Side-chain changes in a minibinder for maleylpyruvate isomerase

The target is a bacterial maleylpyruvate isomerase: MRQLYDYFRSSAAYRVRIVLQLKGLSYESINVSLLDNVHQSTRYTRYNAQGLVPTLVEDDGVMLTQSLAICEYLDETYPLPSILPWDAVGRARVRALAQTIACDIHPLNNLRVLRYLEQNLGLSAAKKITWYHHWVIAGFDALELQLQQTRGEYCYGDAVTLADVCLVPQVYNALRFHCDMTSYPTIMEISNNCLNQYAFLNASPEHNFNLREGL

The starting binder has 92 residues: MFDLDLSKMSEDQVKQQIYALRKILRNLKSGRVSRSFVKEQLEQGKSISDKVISIMKEQMLEKIDEGGSGDDDVESAIKVIEEMIELLESAL

The two are predicted to dock like this:
């Protein structure tokens, strides 16, 4: 059975859960506790040398890492419904929106970065939160303007795309860190439209909490 | 034969469906996906599709079911997909 090495609050894992739900793909969730440092263990790093979640393992033993690469693999292999548009320019624009989140916001605020700031560089809890808010605001200021040019019901027109797949987990995480979203009505409207889809709701951290099958 | 009102699809919607169906066809012919998995994909995608695209998917499901049963009857699914691509191309 297809396996997803997962942690319910991981934004990157949430992206893959959304795509699996959108495409109706069955999988077994394997919990990798980030709080208990299981992701750094030898048992896990043989599946993912970076010690990150997610890792997707297919029935034939193919192991895939990096949430965007996994999402595009799933879209190529199981193209209905599509998460990328038919044209090259459209795909580039959707990927740029997705990568604004996955390359320029999320990595700066990932658990391993926040831990390093606090534990190795001595940042107070308050300064760590200031760091988090700064990078979300910088990214969302740009993204809000970009979406005003590309949006329909969703990030790029009226179909769900890879951009939406990245947006919803980032909004979830920003709300968990109490970011003020009043300046981002476009982002919030689109995120709410996505959450009306069962695929996004069923992939949420709340629906994936307390998974029993661990390493 | 499909009963689909192509005048309710934009050119962009037509091209988007052809794009996705060609990938499915390639994967089905290569053995990467099964007939029953193609049916699951069509069924699941209906919930987030435009009304006309949902009708297209439902008619494809019905035609695949008419053509046979079981995962090893891949030829019926191939034929339905090829016929839908041809119909959509006629609208371009």
């Amino acid at each position: 059975m297809r396996q997803l090495y997962d942690y319910f609050r991981s934004s990157a894992a949430y992206r893959v859960r959304i795509v699996l739900q959108l495409k109706g793909l069955s999988y077994e969730s394997i919990n990798v506790s980030l709080l208990d440092n299981v992701h750094q263990s030898t048992r896990y790093t043989r599946y993912n040398a970076q010690g990150l979640v997610p890792t997707l393992v297919e029935d034939d033993g193919v192991m895939l890492t990096q949430s965007l690469a996994i999402c595009e693999y799933l879209d190529e292999t199981y193209p209905l419904p599509s998460i990328l548009p038919w044209d090259a320019v459209g795909r580039a624009r959707v990927r740029a929106l997705a990568q604004t989140i996955a390359c320029d916001i999320h990595p700066l605020n990932n658990l391993r970065v926040l831990r390093y700031l606090e534990q190795n560089l001595g940042l107070s809890a308050a300064k760590k939160i200031t760091w988090y808010h700064h990078w979300v605001i910088a990214g969302f200021d740009a993204l809000e303007l970009q979406l005003q040019q590309t949006r329909g019901e969703y990030c790029y027109g009226d179909a769900v795309t890879l951009a939406d797949v990245c947006l919803v987990p980032q909004v979830y995480n920003a709300l968990r860190f109490h970011c003020d979203m009043t300046s981002y009505p476009t982002i919030m409207e689109i995120s709410n439209n996505c959450l009306n889809q069962y695929a996004f709701l069923n992939a949420s951290p709340e629906h994936n909490f307390n998974l029993r099958e661990g390493l | 034969m499909f009963d689909l009102d192509l005048s309710k699809m934009s050119e962009d919607q037509v091209k988007q469906q052809i794009y996705a169906l060609r990938k499915i066809l390639r994967n089905l012919k290569s053995g990467r996906v099964s007939r029953s998995f193609v049916k699951e994909q069509l069924e699941q995608g209906k919930s987030i599709s435009d009304k006309v695209i949902s009708i297209m998917k439902e008619q494809m499901l019905e035609k695949i079911d008419e053509g046979g049963s079981g995962d090893d009857d891949v030829e019926s699914a191939i034929k339905v997909i090829e016929e839908m691509i041809e119909l959509l191309e006629s609208a371009l």

The site centres on the target's Y78 to W86, a mostly loop stretch rich in prolines and other hydrophobic residues, with the acidic D75 and E76 just before it and L22 to G24 nearby. The binder initially meets it mainly through helices 1 and 2. All structures and outcomes here are computed predictions, untested by experiment. Each round makes one change to the parent, the best design so far.

1. K15V replaces a lysine in binder helix 1 that rests against the target's W86. When it is introduced into the starting design, predicted binding is greatly weakened. The variant cannot be placed on the target with confidence, so its contacts are unknown. Valine is short, branches near the backbone and suits helices poorly, any of which may matter. K15 stays.

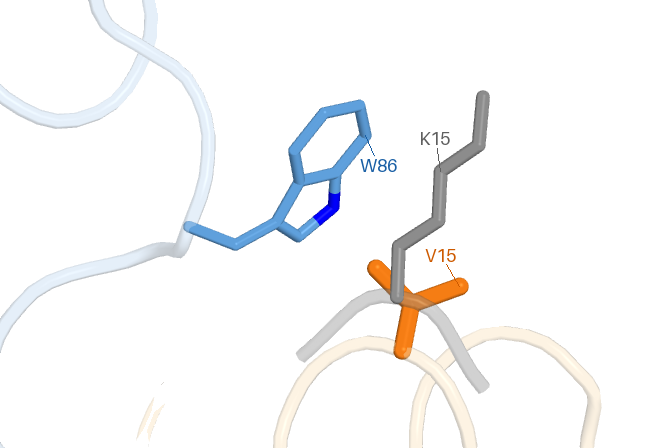
K15V beside the target's W86, with the old side chain in gray, the new one in orange and the target in blue. Throughout, dashed lines are the polar contacts of just the one model drawn; the discussion ignores those that don't recur across predictions.

2. K57Y alters a helix 3 lysine with no lasting target contact. Compared with the parent, this binder shows a large gain in predicted affinity. Y57 lies against the target's L80, probably helping to bury that hydrophobic side chain. Elsewhere, binder Y19 reaches target R91, binder Q41 stops packing against L80, and binder Q44 trades contact with target G24 for a hydrogen bond to the target's L22 backbone. K57Y is carried forward.

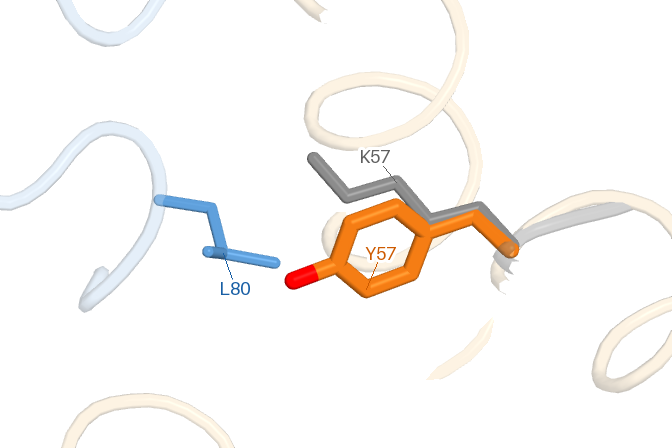
K57Y and the target's L80, with the old binder laid onto the new pose.

3. Y19E removes a helix 1 ring that touches the target's P85, W86 and R91. With this change built in, the target is expected to find the binder a looser partner. Glutamate keeps only W86, while binder Q44 loses its backbone hydrogen bond and binder I48 leaves target P81. A small, charged group probably cannot cover this patch as a ring does. Y19 stays.

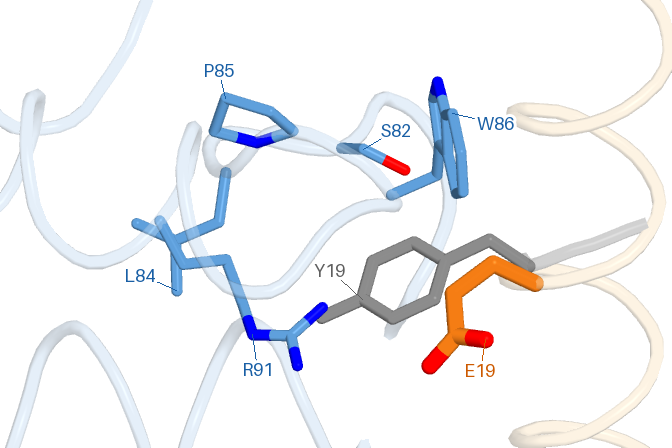
Y19E among the target's S82, L84, P85, W86 and R91.

4. V33L lengthens a binder loop residue that makes no consistent target contact in this parent. When it is introduced, modelled binding is essentially unchanged. Leucine reaches the target's Y78, and binder R32 gains bonds to target D60 and Y73, but binder F37 comes off Y78, among other shifts. The gains and losses may cancel, and the change is dropped.

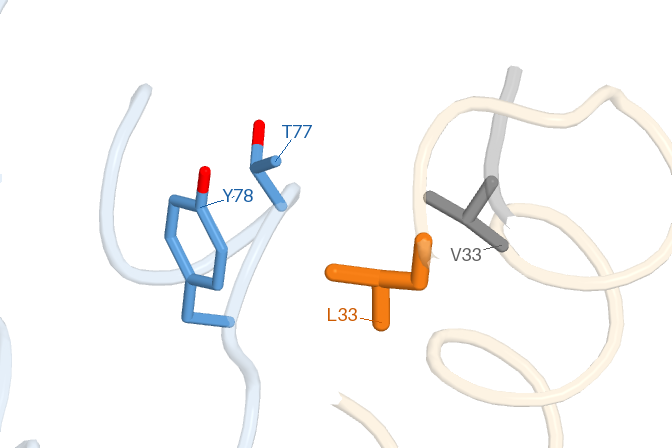
V33L near the target's T77 and Y78.

5. Q44H swaps the helix 2 glutamine that hydrogen-bonds to the target's L22 backbone. Relative to the parent, the variant gains predicted affinity. Histidine keeps that bond and also leans on the target's K23, though binder A20 slips away from target L80. The likely advantage is a ring that offers both a polar group and a flat packing face. Q44H joins the parent.

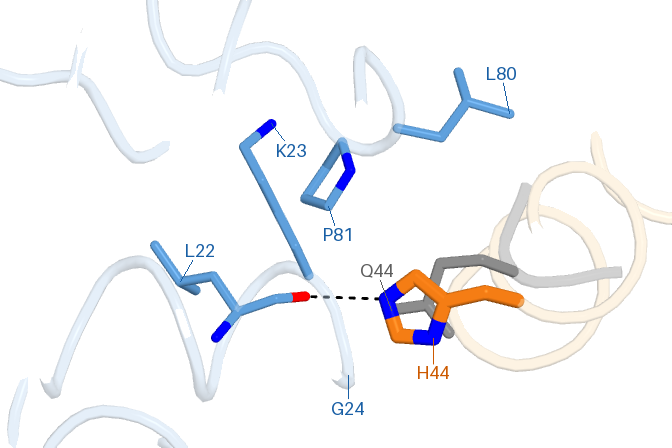
Q44H with the target's L22, K23, G24, L80 and P81.

6. L42F enlarges a helix 2 leucine that only grazes the target's L80. If it is engineered in, the target is predicted to hold the binder more loosely. Phenylalanine does make fuller contact with L80, so the contacts alone do not explain the loss; its bulk may disturb the binder's own packing. L42 stays.

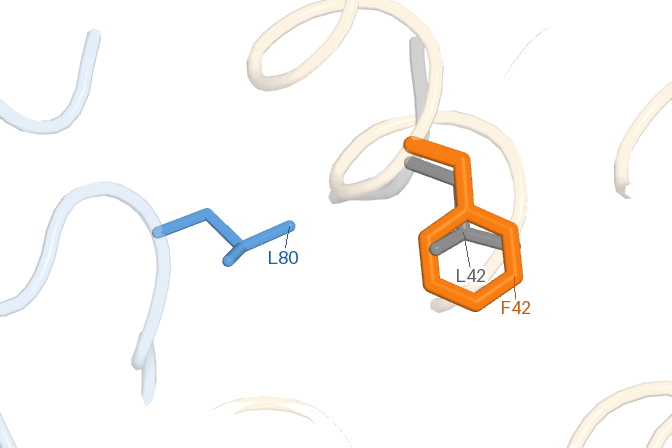
L42F beside the target's L80.

7. V33L returns, now in the parent carrying H44, where the valine still has no regular target contact. With it in place, computed binding again stays about the same. Leucine meets the target's T77 and Y78, and binder R32 bonds to target E58, D60 and Y73. Extra contacts from this loop seem to be worth little, and V33 stays.

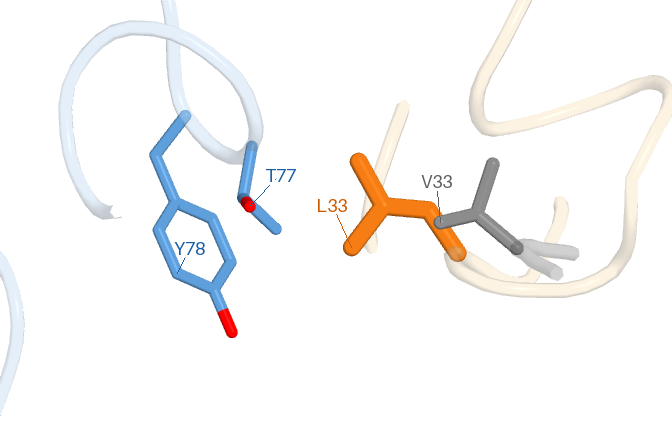
V33L alongside the target's T77 and Y78.

8. A20H puts a ring in place of a helix 1 alanine that lightly brushes the target's P79, L80 and S82. Against the parent, this binder shows a large loss of predicted affinity. Histidine presses on L80 and S82, and binder Q16 loses its hydrogen bond to S82. The space is probably too tight for the ring, and A20 stays.

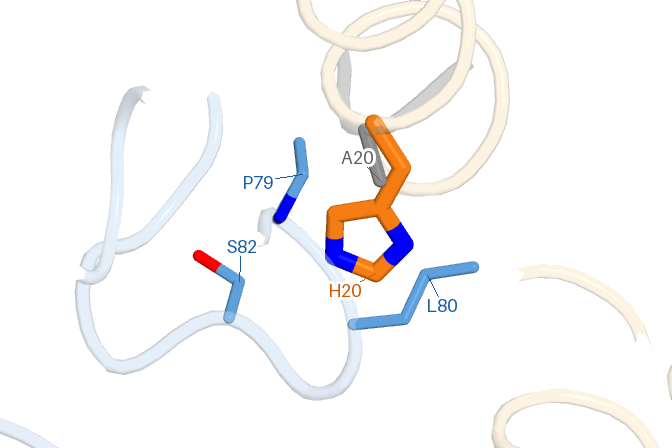
A20H facing the target's P79, L80 and S82.

9. A20L gives the same lightly touching position a larger, purely hydrophobic side chain. With this change, the target is expected to find the binder a far looser partner. Leucine contacts target P79, L80 and S82, but the binder's K23 and R26 lose their salt bridges to target E76. Since histidine and leucine differ chemically, size is the likely shared problem: either may wedge helix 1 out of position. Alanine is kept.

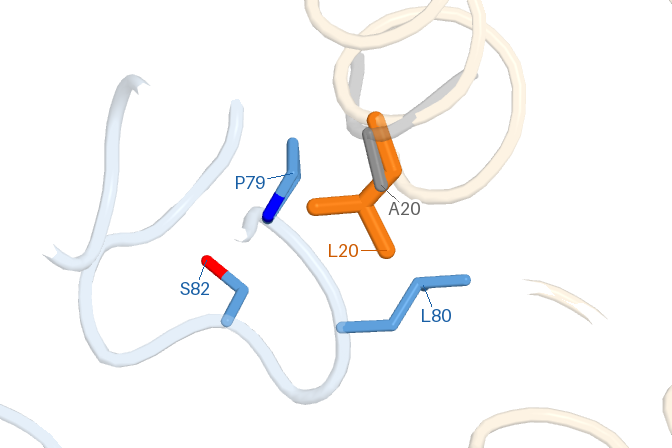
A20L facing the target's P79, L80 and S82.

10. F37Q replaces a helix 2 phenylalanine lying against the target's Y78. When it enters the parent, predicted binding improves. Glutamine only skims Y78, but binder N27 gains a hydrogen bond to the target's T77 backbone and binder H44 reaches target G24, while binder R26 loses its bridge to target E76. Removing the ring may let neighbouring residues settle closer. F37Q is carried forward.

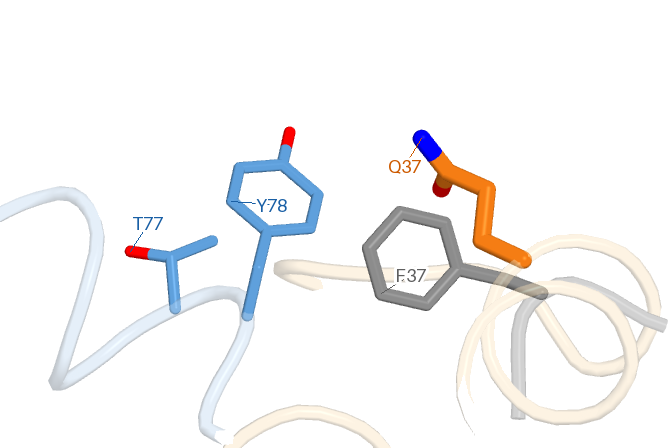
F37Q near the target's T77 and Y78.

11. D12N neutralizes a helix 1 aspartate that hydrogen-bonds to the target's W86. Compared with the parent, the variant shows no real change in predicted affinity. Asparagine also bonds to W86, suggesting that the charge is dispensable. The parent keeps D12.

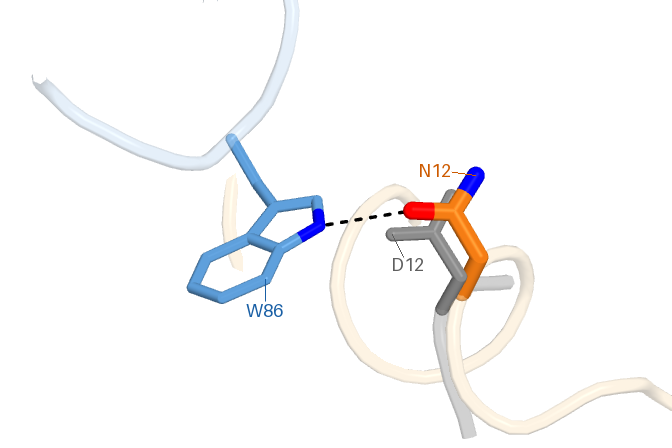
D12N beside the target's W86.

12. K23S shortens a binder helix 1 lysine that forms a salt bridge with target D75 and touches target E76 and P79. If it is built in, the target is predicted to hold the binder about as well as before. Serine keeps P79 and hydrogen-bonds to the E76 backbone, while binder N27 loses its bond to target T77. The new bond may partly offset the losses, or the salt bridge may contribute little. The lysine stays.

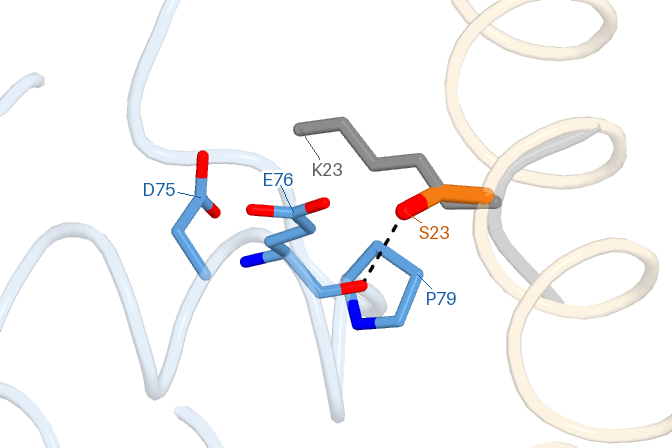
The binder's K23S with the target's D75, E76 and P79.

13. K15L revisits the helix 1 lysine resting on the target's W86. When it is introduced, modelled binding is left much as it was. Leucine maintains that contact, and binder R26 regains its bridge to target E76. Set beside the valine result, this suggests that the position needs reach or a helix-friendly shape more than a charge. The change is not kept.

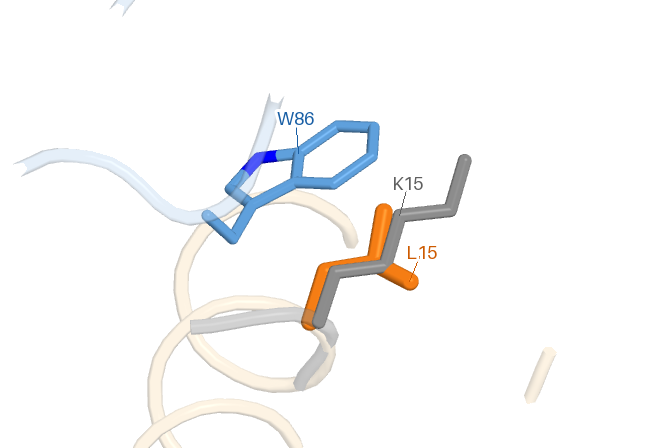
K15L beside the target's W86.

14. E86K reverses a charge on binder helix 4, at a position with no stable target contact. Relative to the parent, predicted affinity is about the same. Lysine finds no steady partner either, presumably because it lies away from the interface. E86 stays.

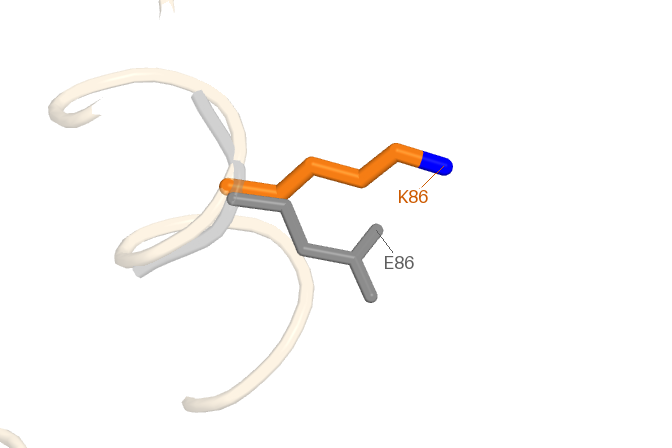
E86K on the binder, with no target residue close enough to draw.

15. R32Y replaces a binder loop arginine that forms a salt bridge with target D60 and a hydrogen bond with target Y73. With this change, the target is expected to find the binder a roughly equal partner. Tyrosine makes no lasting contact, so the arginine's bonds appear to add little, perhaps because water competes for them. R32 stays.

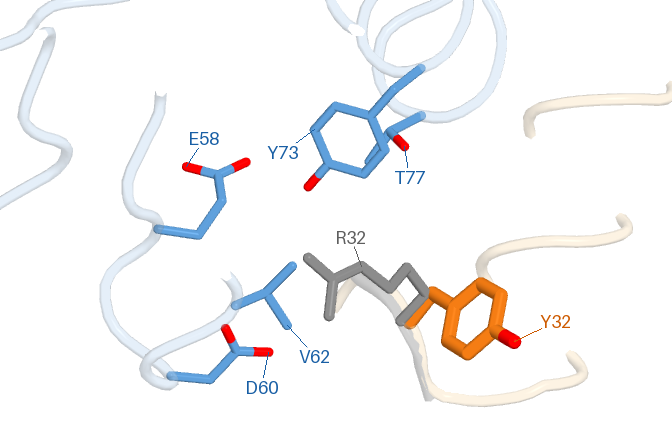
R32Y with the target's E58, D60, V62, Y73 and T77.

The best design carries F37Q, Q44H and K57Y. Its interface is modelled with confidence, and it is predicted to bind far better than the starting design.

Its sequence is: MFDLDLSKMSEDQVKQQIYALRKILRNLKSGRVSRSQVKEQLEHGKSISDKVISIMYEQMLEKIDEGGSGDDDVESAIKVIEEMIELLESAL

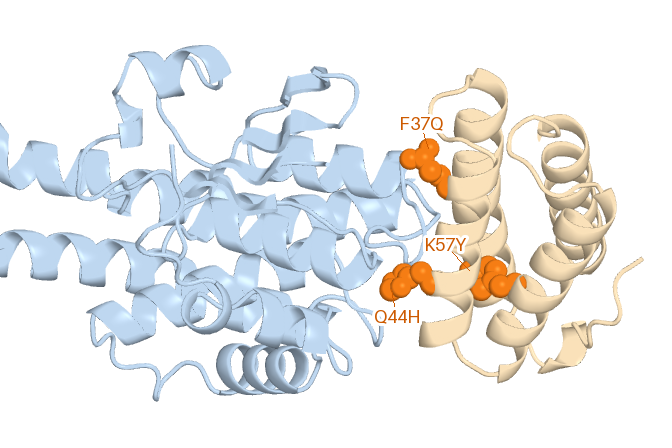
The whole final complex, with the target in pale blue, the binder in pale orange and the side chains changed from the start as orange spheres.

The predictions favor a binder that covers the target's hydrophobic loop with aromatic side chains: Y57 on target L80, and Y19 across target P85, W86 and R91. The binder's I24 and I48 add hydrophobic packing, while its Q16, N27 and Q41 hydrogen-bond to the target backbone. At binder position 44, histidine, which both bonds and packs, is preferred to glutamine. Position 15 accepts lysine or leucine against target W86, but valine fares badly.

They also favor restraint with bulk: alanine at binder position 20, leucine over phenylalanine at 42, and glutamine over phenylalanine at 37. The charges at 12, 23, 32 and 86 seem to matter little when changed singly. The things to avoid are trading the ring at 19 for an acid and enlarging a side chain merely because it would touch more of the target.